# Nanobody design against a Burkholderia gladioli polyketide synthase subunit

The target is a polyketide synthase subunit from Burkholderia gladioli, possibly a single domain of it.

Target sequence: MMQTTLAAVQPDTEKALEIQNWMIAYLVKQSGIDYAEINLDKEFIDYGFDSAAALRMVGDLEDYLERKLSPSLPYEYPTVAQLSRALAVGR

Starting nanobody, numbered sequentially along the chain: DVQLVESGGGLVNPGGSLRLSCAASGRTSIILYMGWFRQAPGKEREFVVAIVDDGPLTDAVSLEGRFTISRDNAKNTVYLQINSLRPEDTAVYYCASVLRLISGRRILESQVNYWGQGTLVTVSS

Here is the predicted structure of the unmutated complex.
């Protein structure tokens, strides 16, 4: 069934959504941002992240994903949408 | 995939209370919001209230404070406490889940990814 195949073949989309949800909660809990103010295409710098905050987030992502991550990732993929998608495919 | 199962509907007298439950199962880790809609006879389905994380998405004063949403993360169950029931609250109540971030404090029906089958609440007149 083509419908079942489409739903079952979206593991990257579902994985991206899981990472995305983690990051949304992270922004809310660690930075005090209201859920209504979250925008998936807003850059981390526009949330007020400095270099230390970005590195801290990478470290917390490593703990969550249980794998090593490049500290350059939030500069290569500076939004929740971009970074969650990149992480879902193995970056 | 996600499955949602509502329970707790029934017949109540005006002024009474009910607690509705919605149990989520399957890939519940991808759910960002859970909430309740209702559809009164002859009307379009309308948003009631939703929860994100451990707090309500909408203003805590839902329907003049008569409806309260809460969540048990350990069981992936969301509750809707309905107090001071009126005949106009008669409706089928639907649990809904949303996987993607929304831009407001209300869920639009078109944003819902998974629906429950609904549970009927009847308030006698």
């Amino acid at each position: 069934m083509m419908q079942t195949t489409l739903a079952a073949v979206q593991p990257d989309t579902e994985k991206a959504l899981e990472i995305q949800n983690w990051m949304i909660a992270y922004l809310v809990k660690q930075s005090g941002i209201d859920y209504a103010e979250i925008n998936l295409d807003k850059e981390f710098i526009d949330y007020g992240f400095d270099s230390a905050a970005a590195l801290r987030m990478v470290g917390d992502l490593e703990d969550y994903l249980e794998r090593k991550l490049s500290p350059s990732l939030p500069y290569e993929y500076p939004t929740v949408a971009q970074l969650s998608r990149a992480l879902a495919v193995g970056r | 995939d996600v499955q949602l199962v509502e329970s707790g509907g029934g017949l109540v007298n005006p002024g009474g209370s009910l607690r509705l439950s919605c149990a989520a199962s399957g890939r519940t880790s991808i759910i960002l919001y859970m909430g309740w809609f209702r559809q009164a006879p002859g009307k379009e389905r309308e948003f009631v209230v939703a929860i994100v994380d451990d707090g309500p998405l909408t203003d805590a004063v839902s329907l003049e404070g008569r409806f309260t949403i809460s969540r048990d993360n350990a069981k992936n169950t969301v509750y809707l406490q309905i107090n001071s029931l009126r005949p106009e609250d008669t409706a089928v109540y639907y649990c809904a889940s949303v996987l993607r971030l929304i831009s407001g404090r209300r869920i639009l029906e078109s944003q819902v990814n998974y629906w429950g089958q609904g549970t009927l609440v009847t308030v006698s007149s």

All structures and binding outcomes here are computed predictions, not measurements.

## The CDR loops

Trial 1 mutates the binder's CDR1 isoleucine 31 to serine. The starting design, which is the first reference, has no reliable pose, so the old residue's contacts are unknown. Predicted affinity falls. The variant cannot be placed reliably either, leaving no structural explanation.

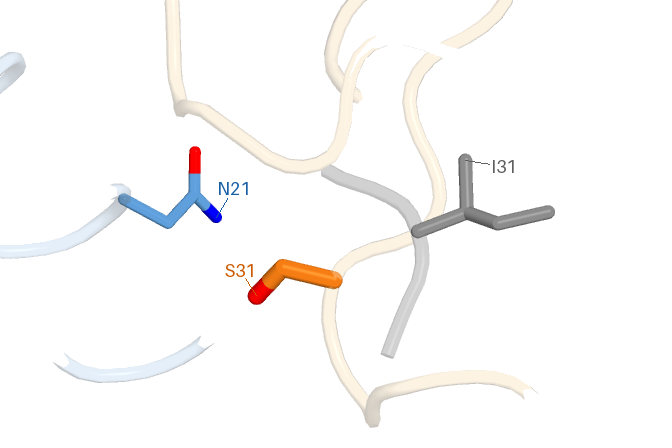
Isoleucine 31 to serine near target Asn21, binders overlaid, with the old side chain gray, the new one orange and target residues blue. In every panel, a dashed line is a polar contact in that particular model; the text counts only contacts that most of the models share.

Trial 2 changes isoleucine 31 to methionine and, in CDR3, arginine 105 to phenylalanine, again with no known contacts. The calculation disfavors the pair. The pose remains uncertain, and the loss cannot be assigned to either mutation.

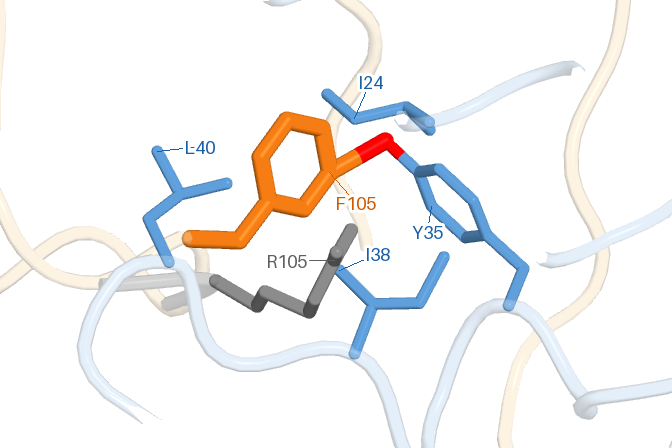
Arginine 105 to phenylalanine, binders overlaid, with target Ile24, Tyr35, Ile38 and Leu40.

Trial 3 takes CDR2 glycine 55 to valine and CDR3 serine 103 to asparagine, neither of which has an established partner. The modelled interface improves, and this variant becomes the reference. A defined pose appears, with Val55 against target Val28 and Lys29, while Asn103 makes no consistent contact. Valine offers a nonpolar surface that glycine lacks, which plausibly helps, although neither mutation is tested alone.

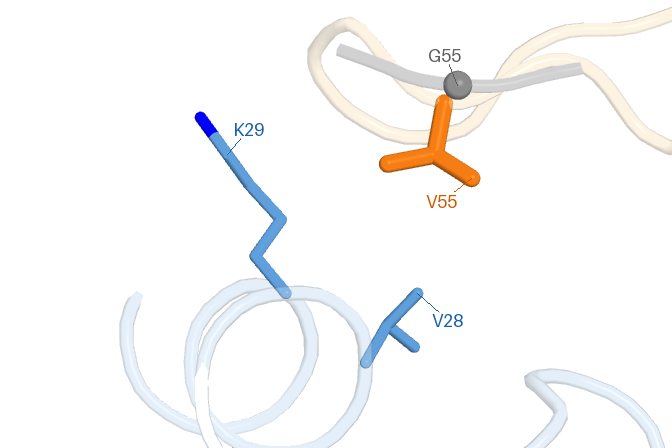
Glycine 55 to valine, binders overlaid, with target Val28 and Lys29.

## Around target Asp34 and Tyr35

Trial 4 mutates arginine 105 to isoleucine. The arginine forms a salt bridge with target Asp34, and both hydrogen-bonds to and lies against target Tyr35. The variant is predicted to bind more weakly and is set aside. Its pose is no longer reliable, probably because isoleucine supplies neither the charge nor the hydrogen-bond donors that suit this site.

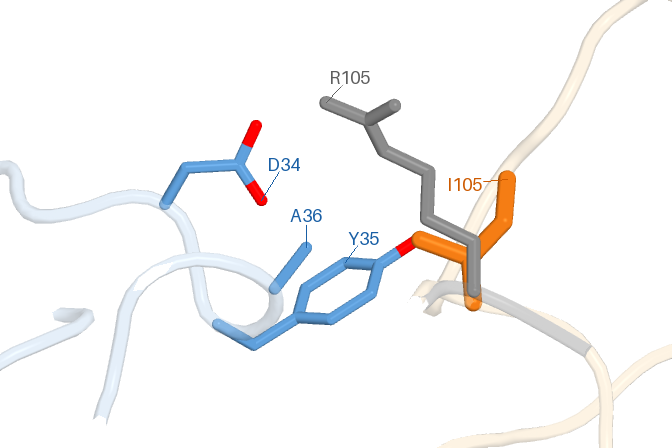
Arginine 105 to isoleucine, laid onto the reference pose, with target Asp34, Tyr35 and Ala36.

Trial 5 changes CDR2 threonine 58 to isoleucine. The threonine has a backbone hydrogen bond to target Tyr35. Predicted affinity is essentially unchanged, and the reference stays. Ile58 has no persistent contact with the target, suggesting that the bond contributes little.

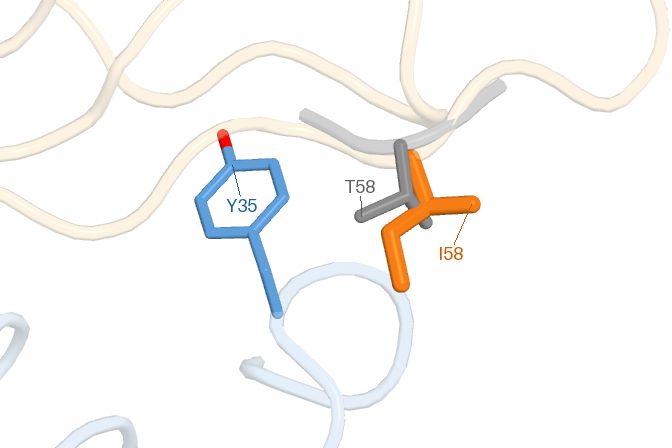
Threonine 58 to isoleucine, with target Tyr35.

## CDR1 along the target helix

Trial 6 mutates leucine 32 to lysine. The leucine rests on Asn21 and Ile24 in a target helix. The modelled interaction gets much weaker, so the mutation is dropped. No dependable pose remains. A likely reason is the cost of putting a charged group beside the hydrophobic Ile24.

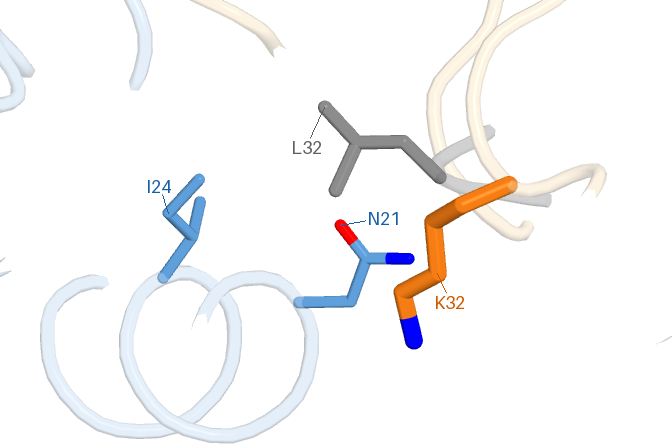
Leucine 32 to lysine, with target Asn21 and Ile24.

Trial 7 takes the same leucine 32, against target Asn21 and Ile24, to isoleucine. The calculation has no clear preference, and leucine is retained. Ile32 keeps both contacts; elsewhere, binder Leu101 gains target Tyr35 and binder Val55 loses target Lys29. The site appears to accept different branching if size and hydrophobicity are preserved.

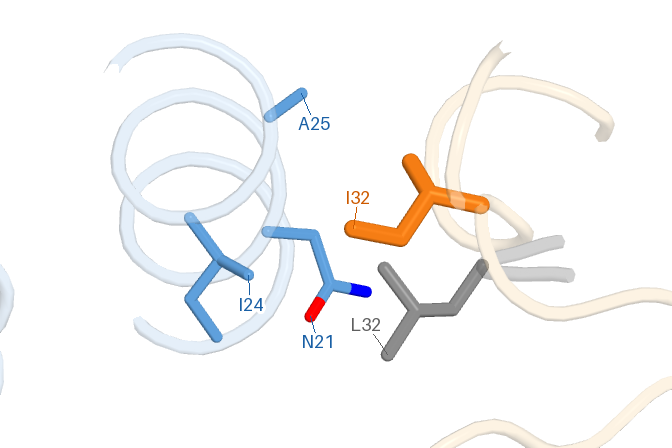
Leucine 32 to isoleucine, with target Asn21, Ile24 and Ala25.

Trial 8 combines arginine 27 to tyrosine with isoleucine 31 to threonine. Arg27 grazes target Glu14, and Ile31 has a backbone hydrogen bond to target Asn21. Predicted affinity falls sharply, and neither mutation is kept. The pose becomes uncertain. Removing a positive charge near target Glu14 could be responsible, as could a change in loop shape at position 31, but the trial cannot separate them.

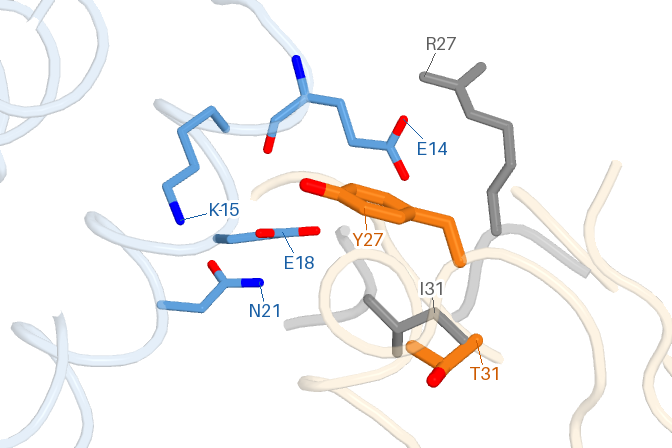
Arginine 27 to tyrosine and isoleucine 31 to threonine, laid onto the reference pose, with target Glu14, Lys15, Glu18 and Asn21.

## Between the helix and target Tyr35

Trial 9 mutates CDR2 valine 52 to leucine. The valine only brushes target Ile24 and Tyr35. The calculation strongly favors the variant, making it the new reference. Leu52 lightly touches the same residues and also target Ala25, while binder Val55 loses its contact with target Lys29. The longer side chain may fit the helix surface better, but these small contact changes do not explain so large a gain.

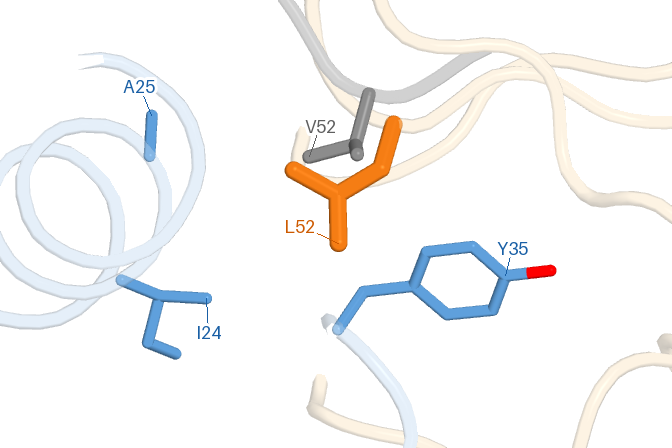
Valine 52 to leucine, with target Ile24, Ala25 and Tyr35.

Trial 10 pairs threonine 58 to proline with CDR3 arginine 100 to lysine. In this reference, Thr58 is in marginal contact with target Tyr35, and Arg100 with target Leu17. The modelled interface deteriorates, and both mutations are discarded. Pro58 settles against the tyrosine, while Lys100 has no regular partner. Proline may constrain the backbone unhelpfully, or arginine may matter more than its light contact suggests.

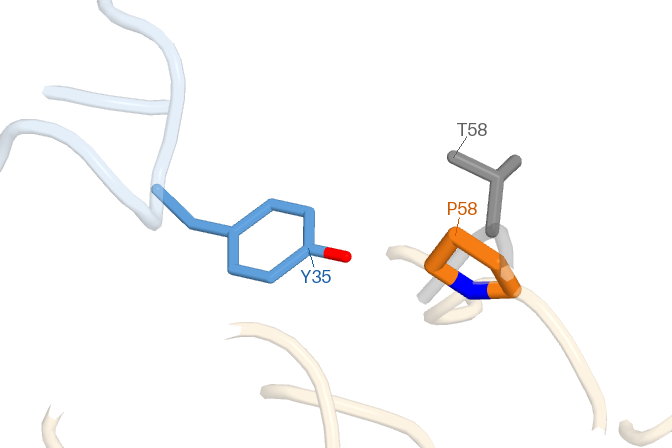
Threonine 58 to proline, with target Tyr35.

## CDR1 and CDR3 around target Asn21 and Ile24

Trial 11 changes leucine 32, still on target Asn21 and Ile24, to glutamine. This design is predicted to bind far more weakly and is not carried forward. The pose shifts: Gln32 leaves Ile24 to lie against target Glu18 and Asn21, hydrogen-bonding to the backbone of the former and to the latter. Binder Tyr33 and Leu52 gain target Asn21, and Val55 regains target Lys29. However, binder Ser29 loses its hydrogen bond and packing with target Glu18, and Ile30 loses its backbone bond to target Asn21. The new polar contacts apparently cannot replace the hydrophobic fit and the CDR1 arrangement around it.

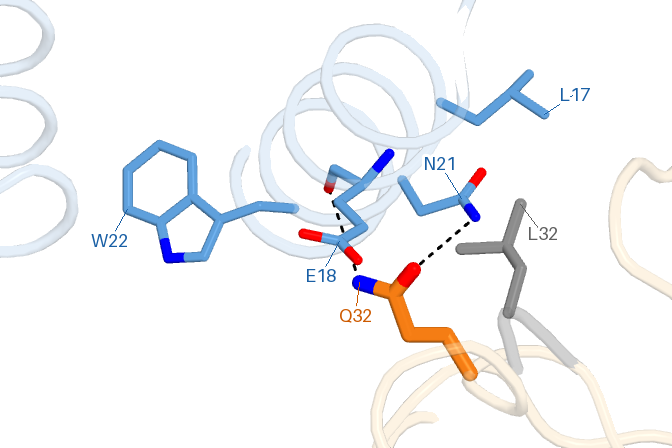
Leucine 32 to glutamine, binders overlaid, with target Leu17, Glu18, Asn21 and Trp22.

Trial 12 mutates CDR3 leucine 101 to methionine. The leucine sits in a hydrophobic patch formed by target Ile24, Ile38 and Leu40. Predicted affinity falls, so leucine stays. Met101 touches the same residues, but binder Arg105 loses its salt bridge with target Asp34. The more flexible methionine may hold CDR3 less firmly in place.

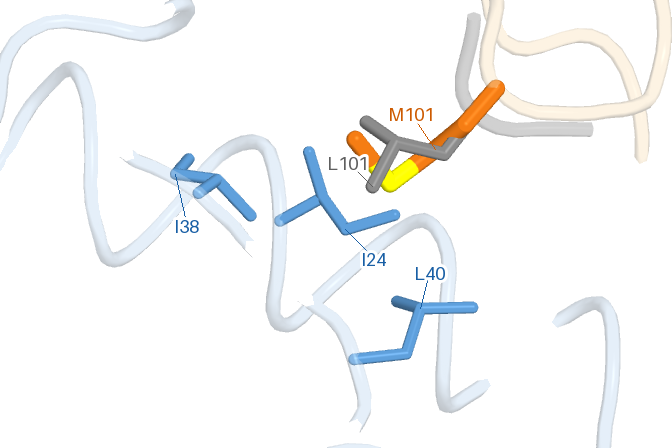
Leucine 101 to methionine, with target Ile24, Ile38 and Leu40.

Trial 13 changes CDR3 leucine 99 to isoleucine. The leucine lies against target Leu17 and has a backbone hydrogen bond to target Asn21. The modelled interaction gets stronger, and the variant takes over as the reference. Ile99 keeps both contacts, and binder Arg105 loses its hydrogen bond to target Tyr35, so the contacts do not account for the gain. Branching at the beta carbon might steady the backbone in a suitable conformation.

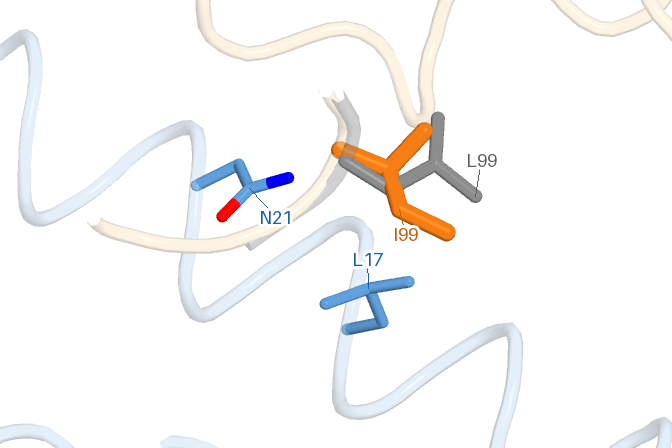
Leucine 99 to isoleucine, with target Leu17 and Asn21.

Trial 14 takes leucine 32, with its contacts to target Asn21 and Ile24, to threonine. The calculation heavily disfavors this mutation, and the reference stands. The binder can no longer be placed with confidence. Since isoleucine is also beta-branched and is tolerated here, threonine's smaller size and polar hydroxyl are the likelier problems.

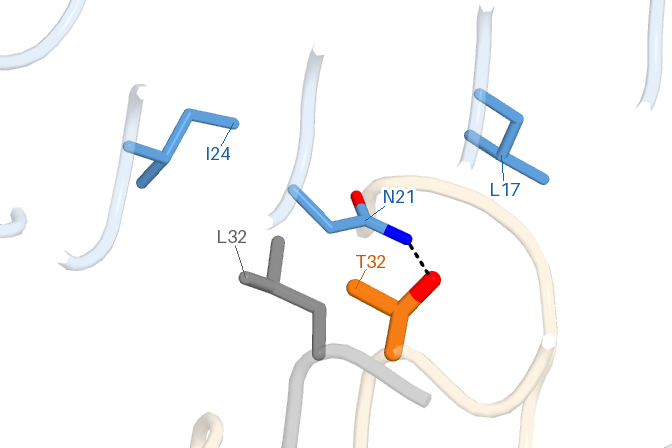
Leucine 32 to threonine, with target Leu17, Asn21 and Ile24.

Trial 15 mutates isoleucine 99 to valine, at the position that meets target Leu17 and Asn21. Predicted affinity holds about level, and isoleucine is kept. Val99 preserves the packing and the backbone hydrogen bond. This fits the idea that beta branching matters more here than side-chain length.

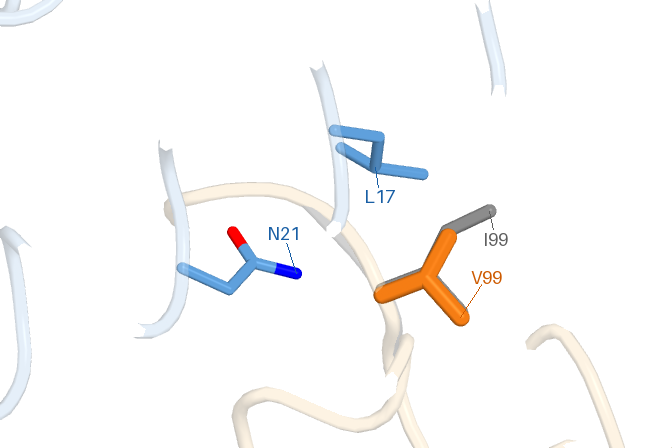
Isoleucine 99 to valine, with target Leu17 and Asn21.

## The ends of the helix face and the adjoining loop

Trial 16 combines leucine 52 to isoleucine with valine 55 to methionine. In the current reference, Leu52 rests on target Ala25 and Val55 on target Val28. The modelled interface deteriorates badly, and the pair is rejected. The pose shifts, bringing both new side chains against target Tyr35. Binder Asp53 and Asp54 lose target Lys29, including the Asp54 salt bridge. The original pair probably holds CDR2 against the helix, where those aspartates can reach the lysine, but which mutation displaces it is unresolved.

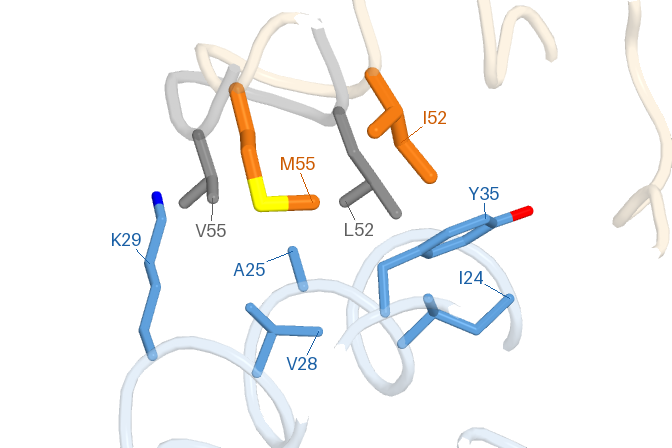
Leucine 52 to isoleucine and valine 55 to methionine, with target Ile24, Ala25, Val28, Lys29 and Tyr35.

Trial 17 mutates glycine 104 to glutamate and arginine 105 to glutamine. Gly104 skims target Tyr35, while Arg105 lies against it and forms the salt bridge with target Asp34. The variant is predicted to bind more weakly, leaving the reference in place. Both new residues touch Tyr35 only lightly, and the salt bridge is gone. Binder Leu52 gains target Val28 and Asn103 hydrogen-bonds to the backbone of target Ile38, while binder Asp53 loses its packing on target Lys29. Removing a positive charge and adding a negative one near Asp34 is a plausible cause, though the two effects are not separated.

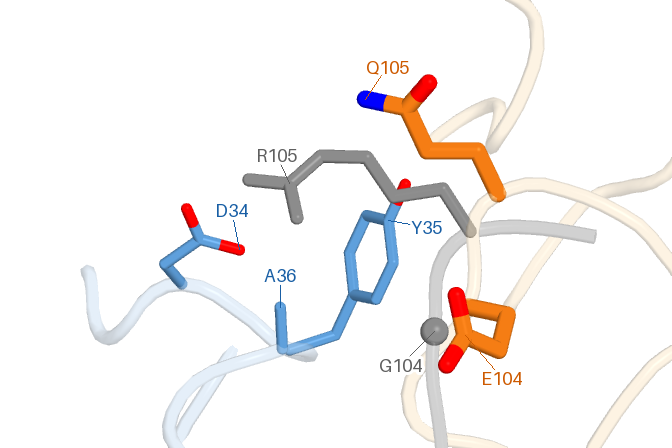
Glycine 104 to glutamate and arginine 105 to glutamine, with target Asp34, Tyr35 and Ala36.

Trial 18 changes isoleucine 30 to arginine and leucine 32 to tyrosine. Ile30 lies on target Glu14 and Leu17 and has a backbone hydrogen bond to target Asn21; Leu32 contacts target Asn21 and Ile24. Predicted affinity falls steeply, and neither mutation is adopted. In a shifted pose, Arg30 forms a salt bridge with target Glu14, and Tyr32 meets target Asn21 and Trp22. Binder Tyr33 gains target Tyr35 and Val55 gains target Lys29, but binder Arg27 loses its packing on Glu14, and Asp53 and Asp54 lose theirs on Lys29. Either larger side chain could be displacing the binder, and the new salt bridge does not appear to compensate.

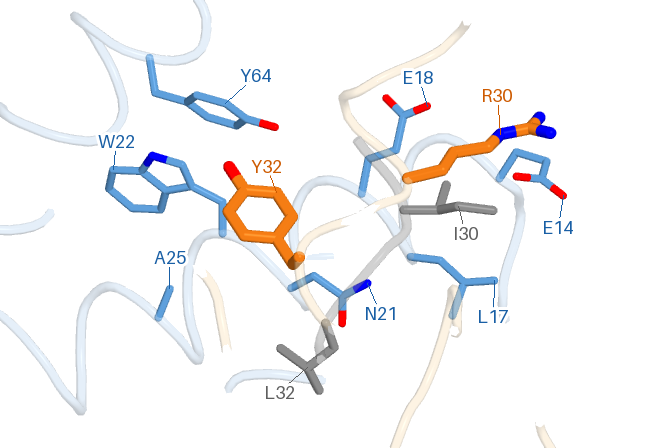
Isoleucine 30 to arginine and leucine 32 to tyrosine, with target Glu14, Leu17, Glu18, Asn21, Trp22, Ala25 and Tyr64.

## The interface as a whole

The best design is the reference from trial 13. It carries valine 52 to leucine, glycine 55 to valine, leucine 99 to isoleucine and serine 103 to asparagine. It has a confidently modelled interface and is predicted to bind far more tightly than the starting design.

Final sequence: DVQLVESGGGLVNPGGSLRLSCAASGRTSIILYMGWFRQAPGKEREFVVAILDDVPLTDAVSLEGRFTISRDNAKNTVYLQINSLRPEDTAVYYCASVIRLINGRRILESQVNYWGQGTLVTVSS

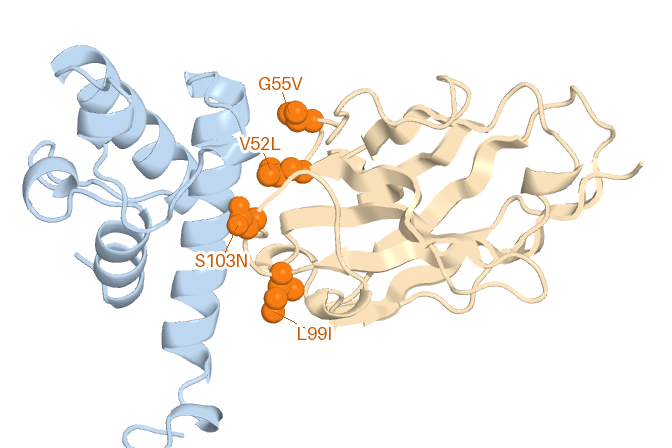
The final complex, with the target pale blue, the binder pale orange and side chains that differ from the start as orange spheres.

The predictions favor aliphatic side chains along the target's helix face. Binder position 32, over target Asn21 and Ile24, suits leucine or isoleucine. In CDR2, the favored pair is Leu52 on target Ala25 and Val55 on target Val28. In CDR3, position 99 prefers isoleucine or valine against target Leu17, and position 101 prefers leucine to methionine in the patch of target Ile24, Ile38 and Leu40. Binder Ile30 covers target Glu14 and Leu17, and Leu57 lies on target Tyr35.

Polar contacts complete the modelled interface. The backbones of binder residues 30 and 99 hydrogen-bond to target Asn21, and binder Ser29 bonds to target Glu18. Binder Arg27 pairs with target Glu14, Asp53 and Asp54 with target Lys29, and Arg105 with target Asp34. Of these charged residues, only Arg105 is mutated on its own, and arginine is favored there.

The calculations argue against polar or charged residues at position 32 and against giving up the positive charge at position 105. They also disfavor changes that shift the binder along the target, even when new hydrogen bonds or salt bridges appear.